# Side-chain recognition at a potassium/proton antiporter regulatory subunit

The surface covered by the binder was a largely hydrophobic stretch of β-strands, bordered by a loop aspartate and a helical arginine. It belonged to the regulatory subunit of a bacterial potassium/proton antiporter of the CPA2 family. An 83-residue helical minibinder lay across it, mainly through its third and fourth helices.

Target sequence: MSNVKETDLIGIGKKYQLETSYGDNVVIVIHDDGRRELYNYDEAENESRCVLTLNDEESRQVAGIIGGLSYKPKALETIEVALDDLMIEWYKVPNESKAITKTIGELEVRKMTGASIIAAINQDETIINPGPDYIISSGITLIVAGKRNHIKLLKQILLDK

Starting binder: SGERIAKERYLKRRVREILEARYEPDYELLDEVMDSAARVMNKYGLDPDKVVYVVEVVAEQMGDDGEAALKILKAIFEDLLAQ

Computed backbone of the complex, before any changes:
Amino acid sequence: MSNVKETDLIGIGKKYQLETSYGDNVVIVIHDDGRRELYNYDEAENESRCVLTLNDEESRQVAGIIGGLSYKPKALETIEVALDDLMIEWYKVPNESKAITKTIGELEVRKMTGASIIAAINQDETIINPGPDYIISSGITLIVAGKRNHIKLLKQILLDK
Amino acid sequence: SGERIAKERYLKRRVREILEARYEPDYELLDEVMDSAARVMNKYGLDPDKVVYVVEVVAEQMGDDGEAALKILKAIFEDLLAQ
């Protein structure tokens, strides 16, 4: 989606510019001497403000941290644990799931899949053994249990139903 | 047998240690979780460390919410016992 624009700064180094998905305009200058300068460009005022200056080693450390080499956000991980052939999984319902706005009862999860929904976790609340009237909404995480193939069917129903 | 009793004692100690290290648990609920974990271990003939690992994962995922962690563990083990 966003593209990095590269510009040669003759006698200085290279400049890179991108607009983030959050509307920030980032400018990065890599100097021929190895310094990295990071700027936040304010398009409305046509001004750049230097936010950081890093040497080569510091820039490699920052890139690694930002790139997830030290920590990967939990939203990008699937958490599962196995007890022999039984699985317990934290499944975050995708935003494109067709099950959003439907109730657990409408989906007939246990009957159709053999898997169990142990809990539903939303923003501020954890519901243990949610009932058939529980409405599936965007951003919830379901704790599910069952054999691996049963959980696969449950995920399929949640995504396609 | 003495081996089964030793495994149950070990499992319950480890479960208690993990949950007390993170929370100030409701001890009645903690005892229920410890007992249900032991019953799951015995029902499926499991290495106690596999059951301990489930407890560790749940505790880590629920962060500071010890009440939810204990209730989720109870629900998981009761579901496994009902299988």

All structures and binding effects described here were computed, and none was measured. Each mutant was made from the running best and compared with it, and every substitution was in the binder.

1. Val57Ile + Ala75Leu altered both contact helices. Val57, in helix 3, had rested against the target's Val81 and Trp90, while Ala75, in helix 4, only grazed its Ile118, Ile128 and Asn129. All told, the mutant was predicted to bind more weakly, and it was set aside. Ile57 kept the same partners, and Leu75 leaned on Ile118 and Asn129. Either larger side chain may have crowded the interface.

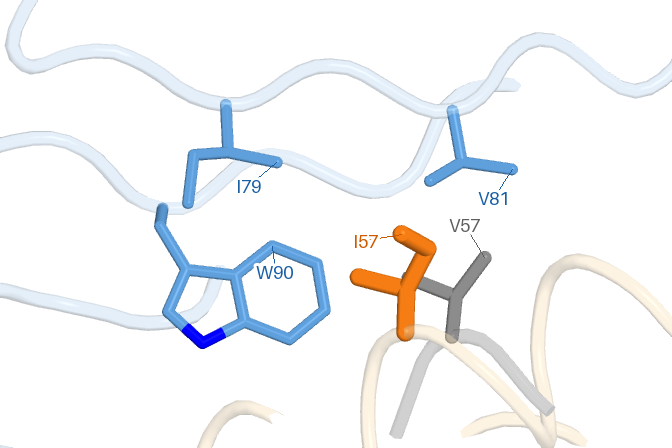
Val57Ile beside target Ile79, Val81 and Trp90, with the old side chain gray, the new one orange and target residues blue. Here and below, any dashes link polar atoms that lie close in one sampled model; the discussion ignores those that don't recur across predictions.

2. Glu60Asp + Ile76Leu made two conservative substitutions. Glu60, in helix 3, had no lasting partner, whereas Ile76, in helix 4, met the target's Ile88 and Ile118. Binding was expected to be on par with the running best, which stayed in place. Asp60 remained unengaged and Leu76 touched both isoleucines, suggesting that this patch accepted either shape of aliphatic side chain.

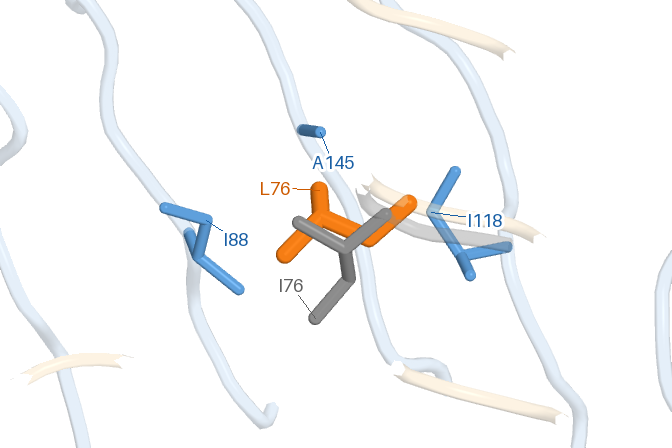
Ile76Leu with target Ile88, Ile118 and Ala145.

3. Asp79Ile + Leu80Val changed the end of helix 4. Asp79 had formed a salt bridge with the target's Arg110, hydrogen-bonded to Ser116 and touched Ile118, while Leu80 lay against Leu86. With the pair introduced, predicted affinity fell, and neither was kept. Ile79 met Ile118 and Ala145 but could make neither polar bond, and Val80 touched Leu83 and Leu86. Among other shifts, binder Lys50 lost its salt bridge to target Asp84. The new hydrophobic contacts perhaps failed to repay the lost charge pairs.

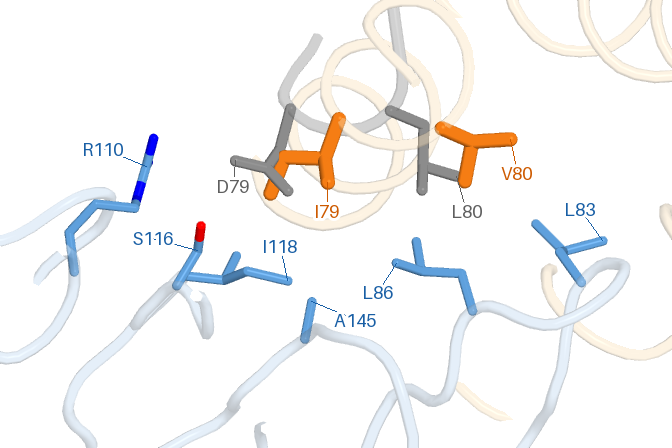
Asp79Ile + Leu80Val with target Leu83, Leu86, Arg110, Ser116, Ile118 and Ala145.

4. Val54Phe placed an aromatic ring in helix 3, where valine had touched the target's Val81, Leu83 and Ile88. The computed call was that binding was down, so valine stayed. Phe54 reached the same residues, but binder Tyr44 parted from target Leu86, and the Lys50 bridge to Asp84 broke. The ring probably needed more room than the site offered and displaced nearby parts of the binder.

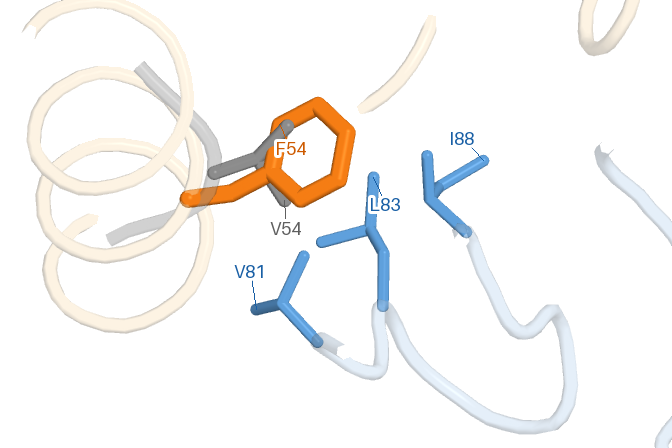
Val54Phe with target Val81, Leu83 and Ile88, the old binder laid onto the new pose.

5. Asp65Pro + Ala75Glu replaced a loop residue that had no steady partner and the alanine that skimmed target Ile118, Ile128 and Asn129. For this mutant, modelled binding deteriorated, and the running best stood. Pro65 stayed clear of the target, Glu75 lay against Ile128 and Asn129, and binder Met62 gained contact with target Thr126. An unpaired carboxylate beside a hydrophobic surface may have been costly, although proline could also have strained the loop.

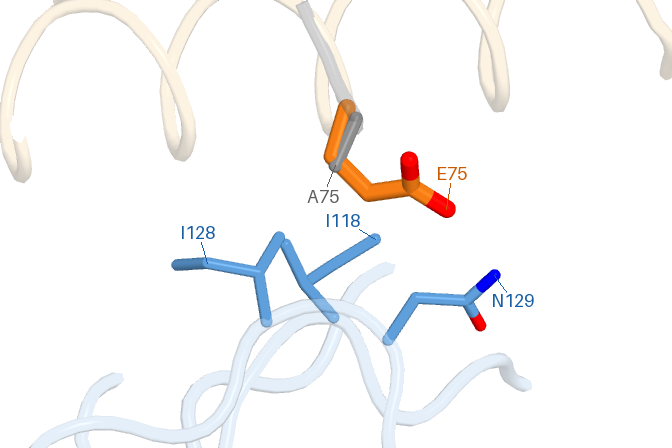
Ala75Glu with target Ile118, Ile128 and Asn129.

6. Gln61Phe + Ala68Arg enlarged two contact residues. Gln61, in helix 3, had lain across the target's Ile79 and Trp90, and Ala68, in helix 4, against Thr126. All told, weaker binding was predicted, and both substitutions were dropped. Phe61 added a contact with Ile121, and Arg68 a hydrogen bond to Thr126. These apparent gains left the result unexplained.

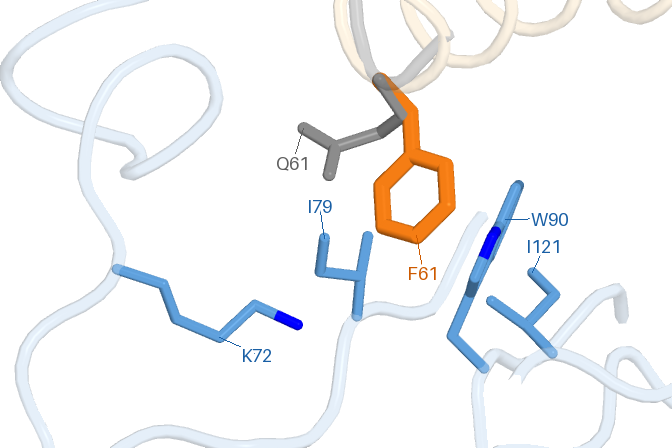
Gln61Phe with target Lys72, Ile79, Trp90 and Ile121, the old binder laid onto the new pose.

7. Lys71Arg + Ile72Arg changed neighbors in helix 4. Both had touched the target's Ile128, and Ile72 also reached Ile143. The mutant was expected to bind far more weakly than the running best and was discarded. It could not be placed reliably on the target, so its contacts were unknown. Lysine to arginine conserved charge, making the charge introduced at hydrophobic position 72 the likelier cause.

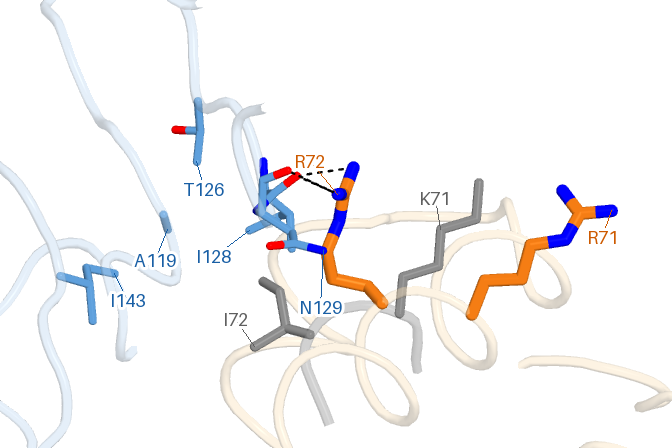
Lys71Arg + Ile72Arg with target Ala119, Thr126, Ile128, Asn129 and Ile143.

8. Ala21Ser + Leu80Phe combined a helix 1 site with no steady target contact and the leucine that touched target Leu86. With these introduced, predicted affinity rose, and the mutant became the running best. Ser21 made no lasting contact, but Phe80 spread across Leu83, Leu86, Ile88 and Ala145. The ring plausibly filled a hydrophobic hollow that leucine had only partly occupied, although the two substitutions were not separated.

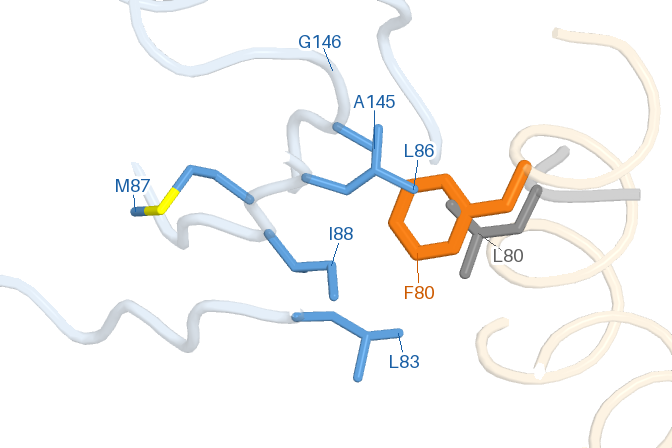
Leu80Phe with target Leu83, Leu86, Met87, Ile88, Ala145 and Gly146.

9. Ala75Trp alone replaced the small side chain that brushed target Ile118, Ile128 and Asn129. The computed call put binding sharply down, and alanine was retained. Trp75 pressed against Ile118 and Asn129, while binder Asp79 lost touch with Ile118. Together with the leucine and glutamate mutants, this suggested that the light contact at position 75 concealed little usable space.

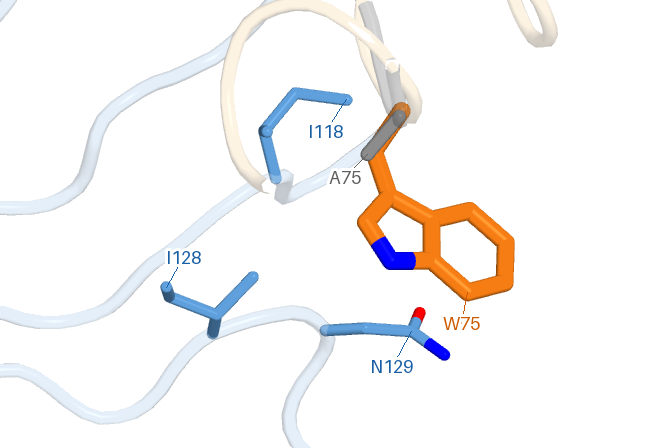
Ala75Trp with target Ile118, Ile128 and Asn129.

10. Phe80Val shortened the side chain that spanned the target's Leu83, Leu86, Ile88 and Ala145. For this mutant, binding was predicted to deteriorate, so phenylalanine stayed. Val80 reached only Leu86. The binder also lost the Lys50 bridge to Asp84 and the contact of Val54 with Ile88. Valine was apparently too short to fill the hollow and steady the surrounding interface.

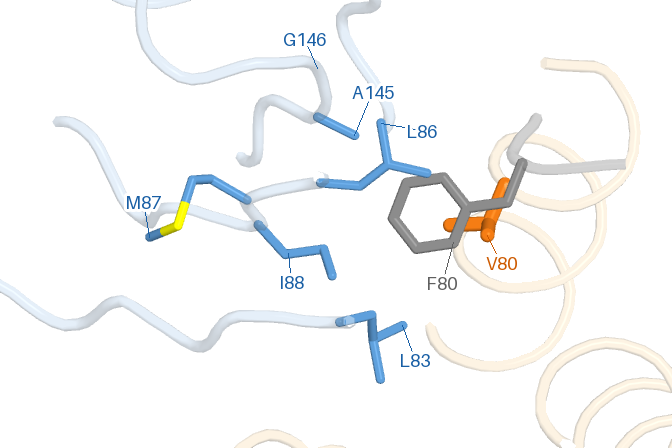
Phe80Val with target Leu83, Leu86, Met87, Ile88, Ala145 and Gly146.

11. Tyr53Phe + Ile72Arg altered a helix 3 tyrosine resting on target Val81 and the isoleucine that now sat among Ala119, Ile128 and Ile143. All told, the mutant was predicted to bind far more weakly and was not kept. Again no dependable bound arrangement emerged. Arg72 was common to both such mutants, which pointed to the cost of burying its charge, though it was never tested alone.

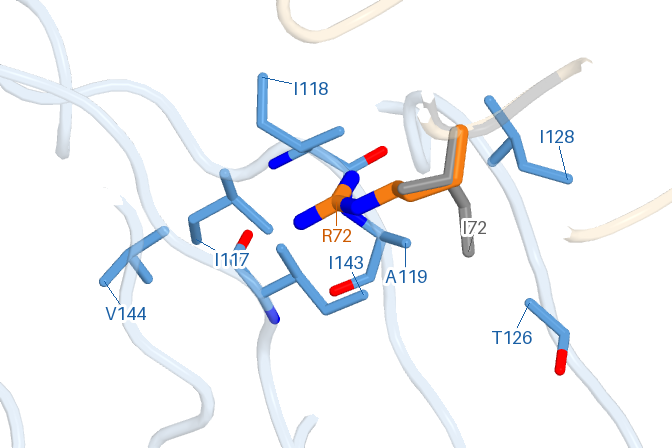
Ile72Arg with target Ile118, Ala119, Thr126, Ile128 and Ile143, the mutant laid onto the earlier design's pose.

12. Phe80His exchanged one ring for another at the site lined by target Leu83, Leu86, Ile88 and Ala145. Weaker binding than the running best was expected, and phenylalanine remained. His80 touched only Leu86, and binder Tyr44 lost its own contact with that residue. Aromatic character alone seemed insufficient, since the smaller, more polar imidazole was a poor match for nonpolar walls.

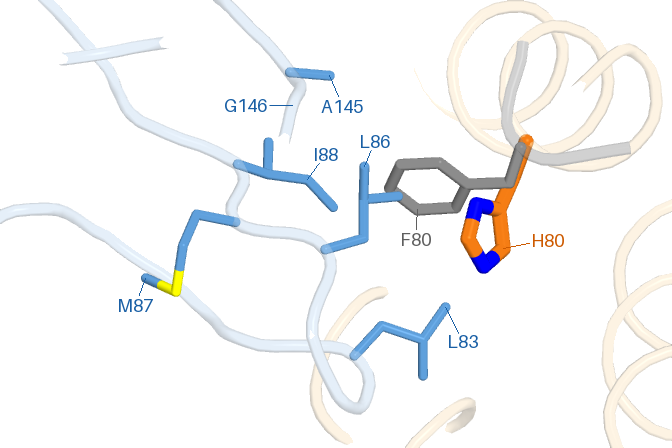
Phe80His with target Leu83, Leu86, Met87, Ile88, Ala145 and Gly146.

13. Val54Ala trimmed the helix 3 residue that met target Val81, Leu83 and Ile88. With alanine introduced, modelled affinity rose, and this mutant became the running best. Ala54 touched only Leu83, and binder Phe80 gave up its contact with that leucine, so added contacts could not account for the gain. Considered alongside Val54Phe, the result suggested a tight site where less bulk let the helix settle more comfortably.

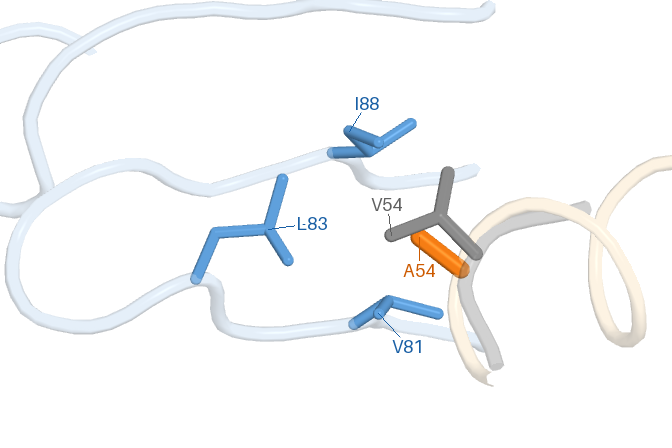
Val54Ala with target Val81, Leu83 and Ile88.

14. Val58Ile + Asp79Gln changed a helix 3 valine beside target Trp90 and the aspartate that engaged Arg110, Ser116 and Ile118. The computed call was that binding was down, and neither was carried forward. Ile58 still touched Trp90, and Gln79 kept the hydrogen bond to Ser116 but lacked the salt bridge. Binder Phe80 gained Gly146, while Tyr53 left Val81 and Val57 left Trp90. The missing charge fitted the earlier Asp79Ile mutant, although crowding by Ile58 may have contributed.

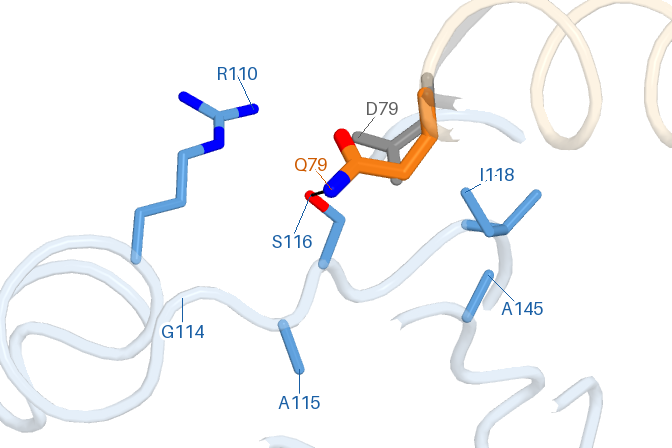
Asp79Gln with target Arg110, Gly114, Ala115, Ser116, Ile118 and Ala145.

15. Leu46Lys + Met62His replaced a loop leucine lying against target Leu83 and Asp84 and a helix 3 methionine that by now only grazed Thr126. For this mutant, predicted binding deteriorated greatly, and the running best stood. Lys46 kept both contacts, formed salt bridges with Asp84 and Asp85, and hydrogen-bonded to the Leu83 backbone. His62 hydrogen-bonded to Trp90. Elsewhere, binder Ala54 gained Val81, Phe80 regained Leu83 and Ile72 lost Ala119. The contacts did not explain so large a decline, though the new polar bonds may not have repaid the cost of shedding water.

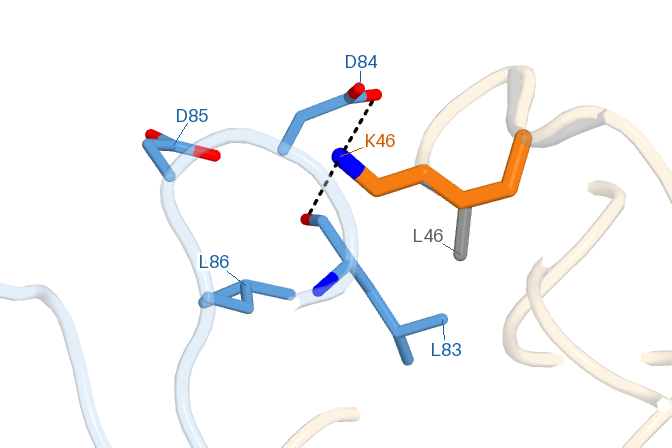
Leu46Lys with target Leu83, Asp84, Asp85 and Leu86, the old binder laid onto the new pose.

The best design overall was mutant 13, carrying Ala21Ser + Val54Ala + Leu80Phe. It was predicted to bind far better than the starting design, with a confidently modelled interface.

Final binder: SGERIAKERYLKRRVREILESRYEPDYELLDEVMDSAARVMNKYGLDPDKVVYAVEVVAEQMGDDGEAALKILKAIFEDFLAQ

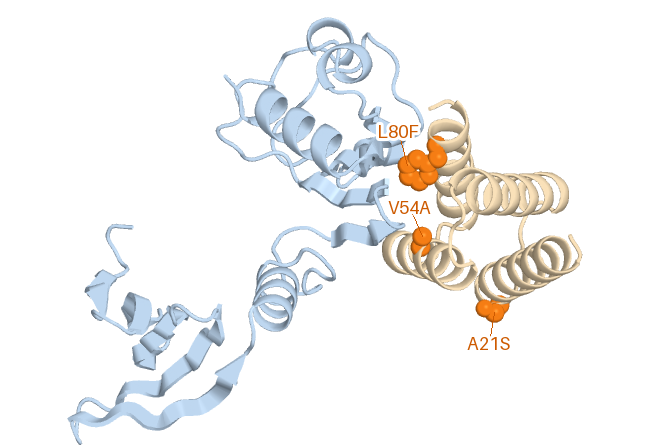
The final complex, with the target pale blue, the binder pale orange and side chains that differ from the start as orange spheres.

For this target, the predictions favored hydrophobic side chains sized to each site. In binder helix 4, these were phenylalanine at 80 against target Leu86, Ile88 and Ala145, isoleucine at 72 against Ala119, Ile128 and Ile143, and isoleucine or leucine at 76 against Ile88 and Ile118. In helix 3, Tyr53, Val57, Val58 and Gln61 covered the target's Ile79, Val81 and Trp90, while binder Tyr44 and Leu46 covered Leu86 and Leu83. Alanine was preferred at 54 and 75. At the margins, the favored design kept binder Asp79 paired with target Arg110 and Ser116, and Lys50 with Asp84. The predictions argued against bulk at 54 or 75 and small or polar residues at 80 and, less directly, against arginine at 72 and loss of the charge at 79. Additional contacts alone were no assurance of stronger predicted binding.